A nanobody against a quercetin dioxygenase-like cupin

The surface this nanobody covers is formed mainly by two stretches of strand and loop, one near each end of the target chain, with hydrophobic side chains bordered by charged ones. The target is a quercetin dioxygenase-like cupin family protein from Actinomycetes. All structures and binding outcomes here are computed, and none has been checked by experiment.

Target sequence: MAVVRATAEPVEMHGFRFTPLASPSRGTTTLAMWTVTAPPGASSPRHSMTEEEVLLVQRGRVVAHVGDASWELAAGDGVVVPPGEEFLLDNPFDEPADLLACTTAGMRARVGGAEITPPWAL

Starting nanobody: QVQLQESGGGLVQAGGSLRLSCAASGRTSSTKSIGWFRQAPGKEREFVATVFLKIPMEVYADFVKGRFTLSRDNAKNMVYLQMNSLKPEDTAVYYCGAANRNLWLNREEEYDYWGQGTQVTVSS

Predicted complex (target, then binder):
């Protein structure tokens, strides 16, 4: 059992802010969760993950690019990104967006011929 | 301005090891990442590895993962690339670059400052 407190320091990557919530170093065994803040104009690199990722929009809007398809998502909407699927998160709008992200503990991301372990999921 | 100086290159037989060093000087307070790239004759500069100075994260290109290890000494503004199990295809000039941003793309145009390079030659 663990209590999740809103005290983690955010990590900034590609203009996005990632704030750890629940992860193995914070008391989980199977899940990793964090929040994402996407400022206006922010765009992630195209990447894939070794595990399924769910993103839920909590405020604002984003465009989720999954493979060759794209979807505008508003607050209350979400996207399920399968393992190995190319993904890009984009905020082309003029207001910030906030998302909740969840995946399996131990997930790794692949970007441009490299593999990384995001620190917000550890 | 940031100045970067690589050292530690040389000639080594296949299966051997080298440790490259990247010394950073000048106005380094804005530097967020140090990356290693390499360039073989007639080829484009390719990504090798990046360390993020304010985030506990290191990134390695697929072709070097498991053989190369980044480390650093923040007091000396040094980043090291330990290269083990070297292969002839690792022969290249190795450059370190510094960026004022945290970016995952690891493309050479994302880096703001570059060293002069150090030659690594791996003989069979």
């Amino acid at each position: 059992m663990a209590v999740v407190r809103a005290t983690a320091e955010p990590v900034e990557m590609h203009g996005f802010r990632f704030t750890p919530l629940a992860s193995p170093s914070r008391g989980t065994t199977t899940l990793a969760m964090w929040t994402v803040t996407a400022p206006p104009g922010a765009s992630s690199p195209r990447h894939s993950m070794t595990e399924e990722e769910v993103l839920l929009v909590q405020r604002g809007r984003v465009v989720a690019h999954v493979g060759d398809a794209s979807w505008e998502l508003a607050a209350g909407d979400g996207v399920v990104v399968p393992p190995g699927e190319e993904f890009l998160l984009d905020n082309p709008f003029d207001e910030p967006a906030d998302l909740l992200a969840c995946t399996t503990a131990g997930m790794r991301a692949r970007v441009g011929g490299a593999e990384i372990t995001p620190p917000w999921a550890l | 301005q940031v100045q970067l100086q690589e050292s530690g290159g040389g000639l080594v037989q296949a299966g051997g090891s080298l440790r490259l060093s990247c010394a950073a000087s000048g106005r380094t307070s804005s530097t967020k990442s140090i990356g290693w790239f390499r360039q073989a004759p007639g080829k484009e500069r390719e990504f090798v590895a990046t360390v993020f100075l304010k985030i506990p994260m290191e990134v390695y290109a697929d072709f070097v993962k498991g053989r190369f290890t980044l480390s650093r000494d923040n007091a000396k503004n040094m980043v090291y690339l330990q290269m083990n199990s070297l292969k002839p295809e690792d022969t290249a000039v190795y450059y370190c670059g510094a960026a004022n941003r945290n970016l995952w793309l690891n493309r050479e145009e994302e880096y703001d400052y570059w060293g002069q390079g150090t030659q690594v030659t791996v003989s069979s």

Numbering runs sequentially along each chain, without an antibody scheme. In the binder's CDR2, Phe52, Ile55 and Met57 gather around target Met13, while Val59 meets target Ile116. Binder residues 102 to 105, in CDR3, lie by target Glu12, Met13, His14 and Pro45. Every edit is made in the binder, and each mutant is compared with the reference, the best design so far.

Changing tryptophan 104 to valine is expected to hurt. The indole ring contacts target Met13, Pro45, Val111, Ile116 and Trp120, and the residue's backbone hydrogen bonds to His14. The mutant cannot be placed reliably, perhaps because, in this setting, little makes up for the missing ring.

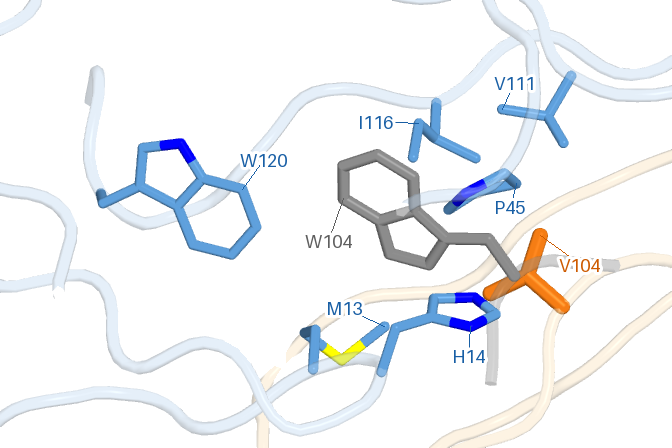
Tryptophan 104 to valine, overlaid on the reference pose near target Met13, Pro45 and Trp120, with the old side chain gray, the new one orange and target residues blue. In every panel, a dashed line is a polar contact in that particular model; the text counts only contacts that most of the models share.

Asparagine 102 to leucine gives a large predicted loss. Asn102 rests against target Met13, hydrogen bonds to the backbone of Glu12 and pairs backbone to backbone with His14. Leucine's side chain cannot form hydrogen bonds, and no dependable binding position emerges.

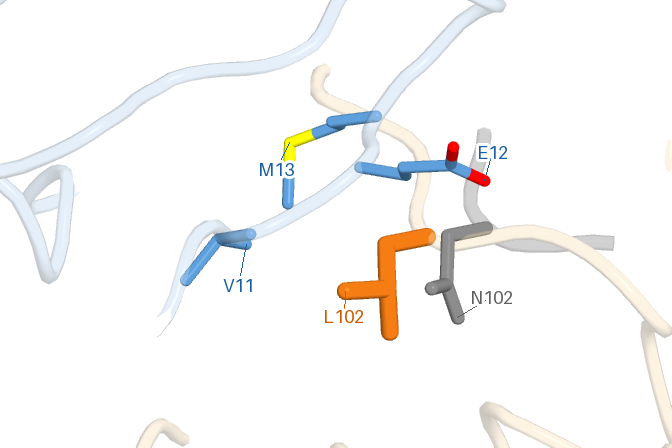
Asparagine 102 to leucine, with target Val11, Glu12 and Met13.

With asparagine 102 changed to histidine, predicted binding is weaker. Histidine keeps all of these interactions, so the contacts do not explain the loss. Its ring may simply fit less well than the small amide.

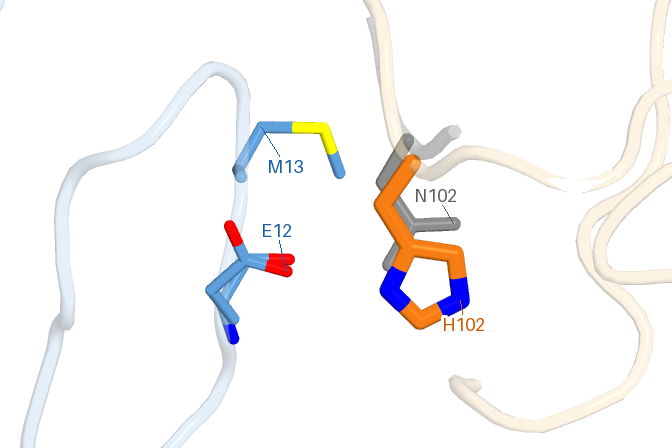
Asparagine 102 to histidine, beside target Glu12 and Met13.

Asparagine 102 to arginine is predicted to bind far worse. Arginine can donate hydrogen bonds and target Glu12 is acidic, yet the complex becomes uncertain. Together, these edits suggest that the site needs a side chain both compact and polar.

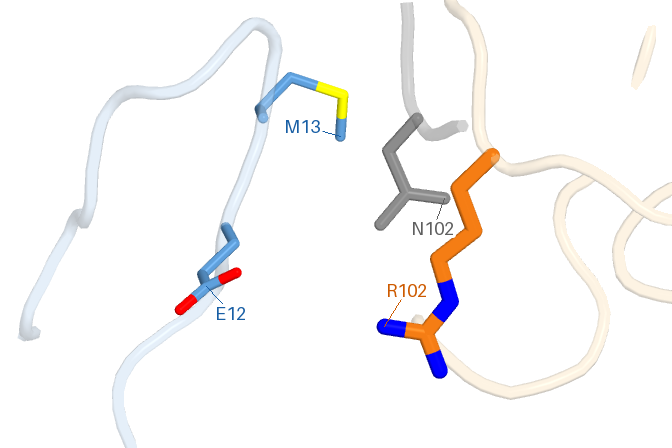
Asparagine 102 to arginine, beside target Glu12 and Met13.

A mutant combining isoleucine 55 to leucine, proline 56 to leucine and leucine 103 to glycine badly underperforms in silico. In the reference, Ile55 touches target Val11, Met13 and Pro119, Pro56 grazes Pro119, and Leu103 leans on His14. Removing proline and adding glycine could loosen both loops, but the mutant has no reliable placement to test this against.

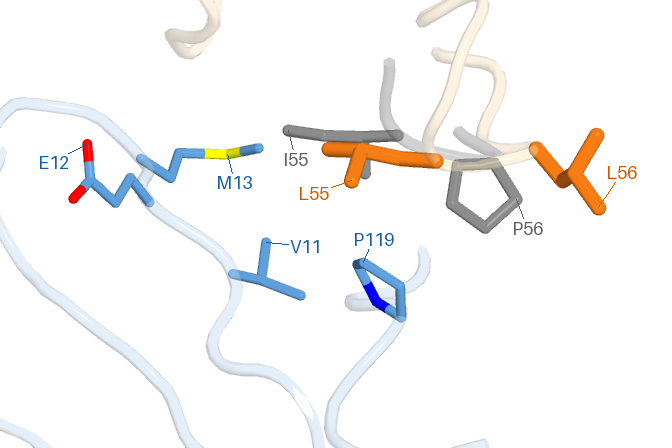
Isoleucine 55 and proline 56, each to leucine, near target Val11, Met13 and Pro119.

Isoleucine 55 to phenylalanine, asparagine 102 to serine and tryptophan 104 to tyrosine together bring a large predicted loss. All three positions border target Met13, so its surroundings are reshaped from several sides at once. The new contacts are uncertain, and no single edit can be blamed.

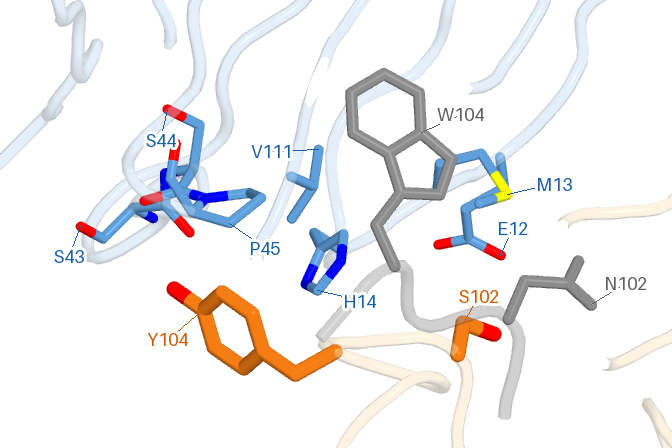
Tryptophan 104 to tyrosine and asparagine 102 to serine, overlaid on the reference pose near target Glu12, Met13, His14 and Pro45.

When isoleucine 55 goes to asparagine, proline 56 to isoleucine and leucine 103 to histidine, predicted binding is much weaker. The model finds no convincing arrangement. A polar amide facing target Val11 and Pro119 is one plausible cost, though the other edits may matter as much.

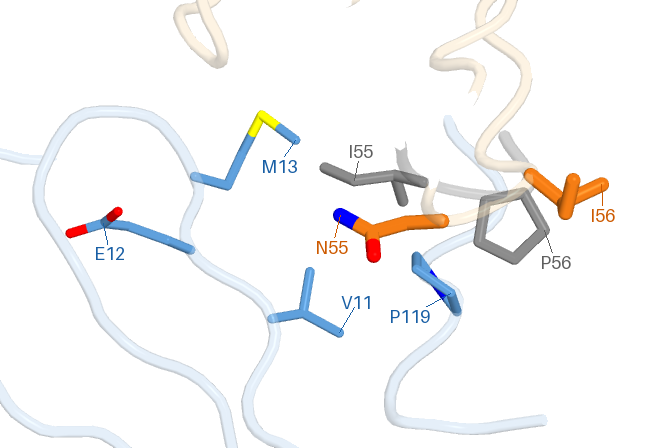
Isoleucine 55 to asparagine and proline 56 to isoleucine, near target Val11, Met13 and Pro119.

Phenylalanine 52 to tyrosine is expected to help. The ring still lies against target Met13, a favorable pairing of aromatic and sulfur-bearing side chains, and binder Trp104 gains contact with target Ala109. The added hydroxyl has no evident target partner, so the benefit may be indirect. This mutant becomes the reference.

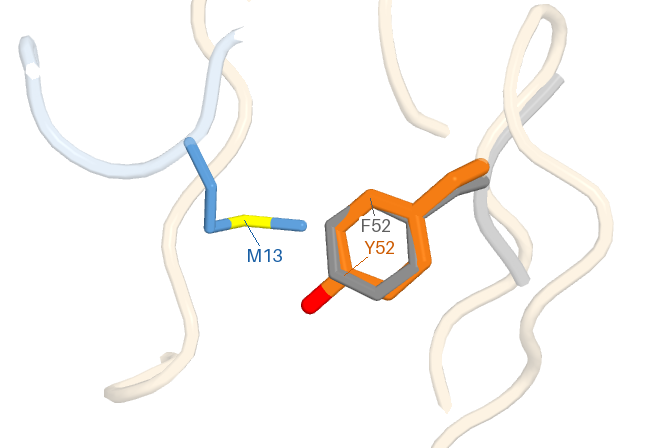
Phenylalanine 52 to tyrosine, with target Met13.

Combining lysine 32 to glycine, leucine 103 to glycine and leucine 105 to lysine is expected to hurt severely. In the current reference, Lys32 of CDR1 forms a salt bridge with target Glu12, Leu103 meets His14 and Leu105 meets Val111. The edits strip two of these side chains and put a charge by a hydrophobic partner, any of which might explain why no trustworthy complex results.

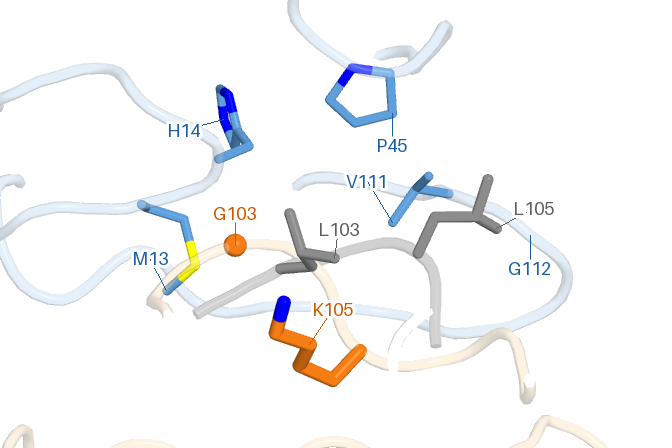
Leucine 105 to lysine and leucine 103 to glycine, overlaid on the reference pose near target His14, Pro45 and Val111.

Tyrosine 52 to leucine, valine 59 to serine and leucine 105 to phenylalanine make a mutant that is predicted to bind far worse. The original side chains cover target Met13, Ile116 and Val111, respectively. With all three altered, where the binder sits is unclear.

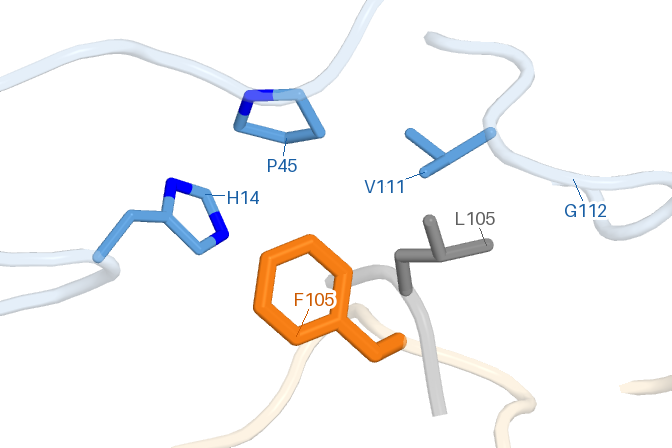
Leucine 105 to phenylalanine, near target His14, Pro45 and Val111.

On its own, leucine 105 to phenylalanine underperforms in silico. The ring contacts target His14 and Pro45 instead of Val111. Binder Pro56 and Trp104 gain contacts with target Pro119 and Phe18, but the Lys32 salt bridge, the Ile55 contact with Pro119 and the Asn102 backbone bond to His14 disappear. The bulkier residue seems to shift the interface. This loss is milder than the preceding one, which suggests that the edits at 52 or 59 add a cost of their own.

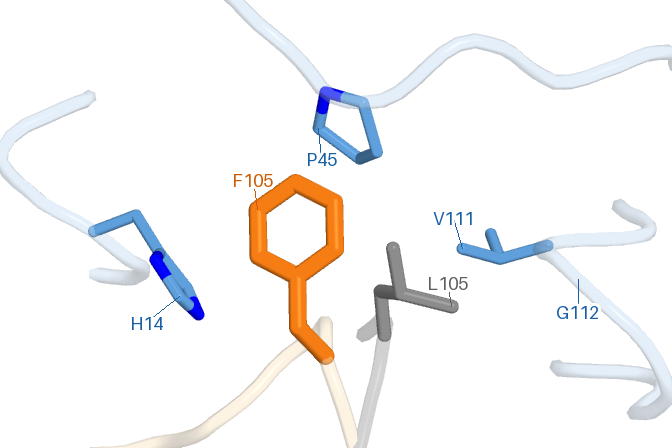
Leucine 105 to phenylalanine as a single edit, near target His14, Pro45 and Val111.

A steep predicted loss follows from tyrosine 52 to asparagine, methionine 57 to tryptophan and leucine 105 to lysine. Flexible Met57 fits among target Met13, Ile116 and Pro119, where a rigid indole may crowd. The other edits put polar groups by Met13 and Val111. The binding geometry is unresolved, so these causes cannot be separated.

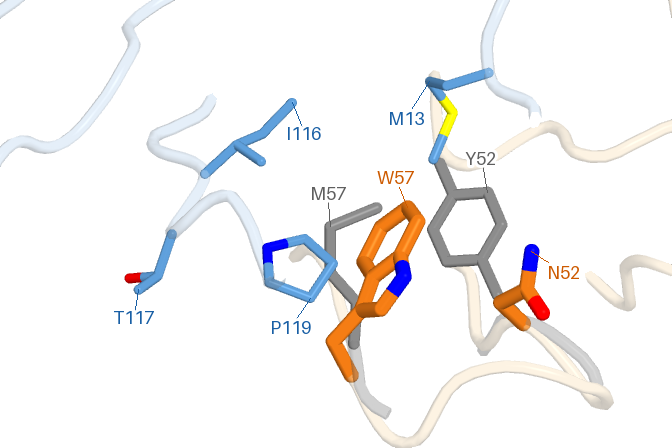
Methionine 57 to tryptophan and tyrosine 52 to asparagine, overlaid on the reference pose near target Met13, Ile116 and Pro119.

The mutant with tryptophan 104 to valine, asparagine 106 to glycine and glutamate 110 to aspartate outperforms the reference in silico. Valine gives up the indole's reach to target Pro45, His47, Ala109 and Trp120, but keeps Met13, Val111 and Ile116, and its backbone bonds to His14. Binder Leu105 gains target Gly112 and Ala114. Binder positions 106 and 110 make no lasting target contact before or after. Since valine alone is a predicted loss in the starting design, its value apparently depends on context, perhaps a reshaped CDR3 or the presence of Tyr52. All three edits carry forward.

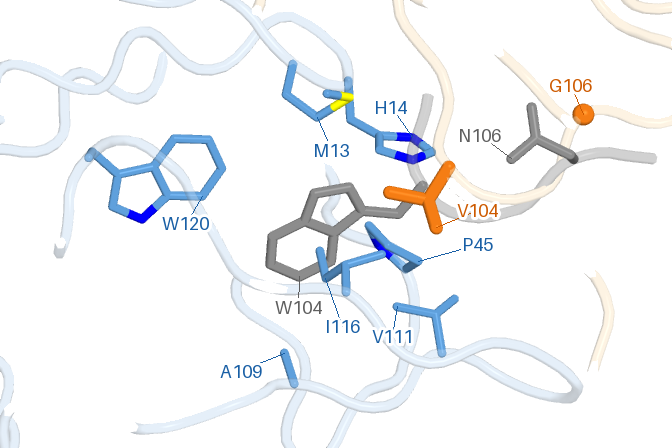
Tryptophan 104 to valine and asparagine 106 to glycine, with target residues including Met13, His14, Val111 and Ile116.

Tyrosine 52 to glycine makes predicted binding much weaker. The contact with target Met13 vanishes with the ring. Binder Leu103 also loses target His14, while Leu105 trades Ala114 for His14, suggesting that the ring supports CDR3 as well as covering the methionine.

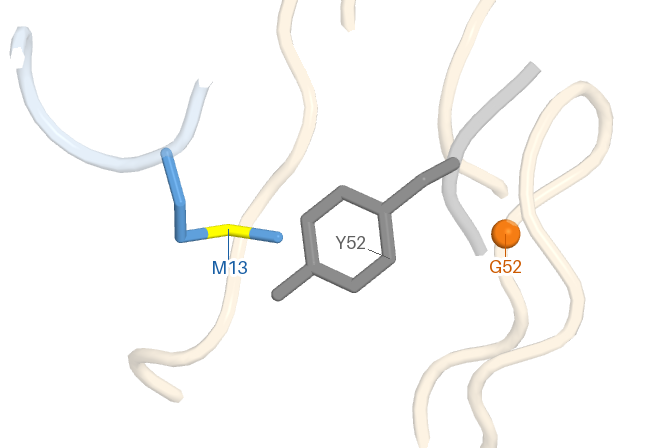
Tyrosine 52 to glycine, with target Met13.

Valine 59 to glutamate is expected to hurt greatly. Glutamate still touches target Ile116 and also reaches Ala114, but both are nonpolar. The likely cost is taking a charge out of water without giving it a partner.

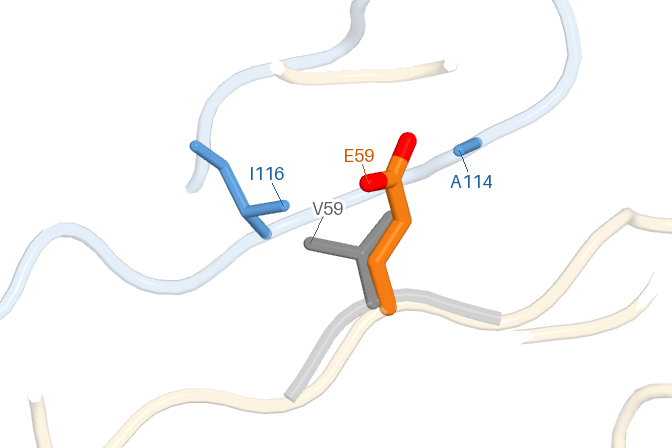
Valine 59 to glutamate, with target Ala114 and Ile116.

Alanine 99 to methionine yields a predicted gain. Neither side chain makes sustained contact with the target, so the interface offers no explanation. Methionine may improve packing within the binder at the base of CDR3. The edit is kept.

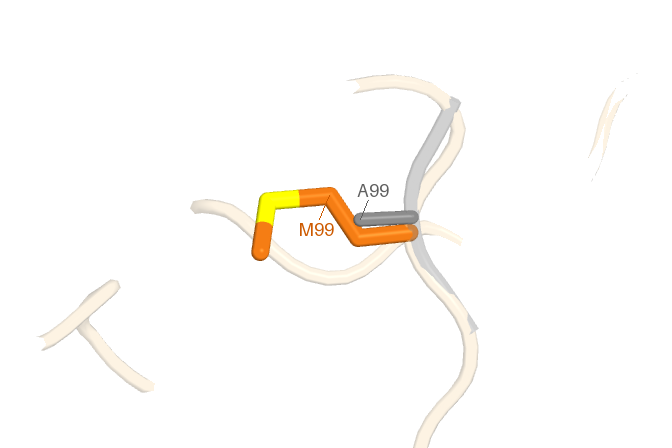
Alanine 99 to methionine, with no target residue close enough to draw.

This mutant is the best design overall and is predicted to bind far better than the start, with a confidently modelled interface. It carries Tyr52, Met99, Val104, Gly106 and Asp110.

Final nanobody: QVQLQESGGGLVQAGGSLRLSCAASGRTSSTKSIGWFRQAPGKEREFVATVYLKIPMEVYADFVKGRFTLSRDNAKNMVYLQMNSLKPEDTAVYYCGAMNRNLVLGREEDYDYWGQGTQVTVSS

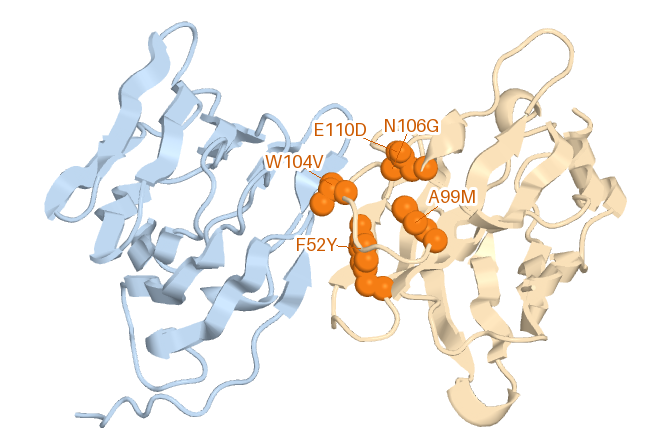
The final complex, with the target pale blue, the binder pale orange and side chains that differ from the start as orange spheres.

The predictions favor a binder that covers target Met13 with an aromatic ring at 52, preferably tyrosine, and places a compact asparagine at 102 to bond with the backbone of Glu12 and His14. Hydrophobic binder residues at 55 to 57, 59 and 103 to 105 cover target Val11, His14, Val111, Ile116 and Pro119. Valine serves at 104 in the company of Tyr52, Gly106 and Asp110, and methionine is preferred to alanine at 99. Binder Lys32 and Asp62 form salt bridges with target Glu12 and Arg110, though neither is tested alone. The predictions disfavor removing the ring at 52, a negative charge at 59, a larger or nonpolar side chain at 102, phenylalanine at 105, and most attempts to change several contact residues at once.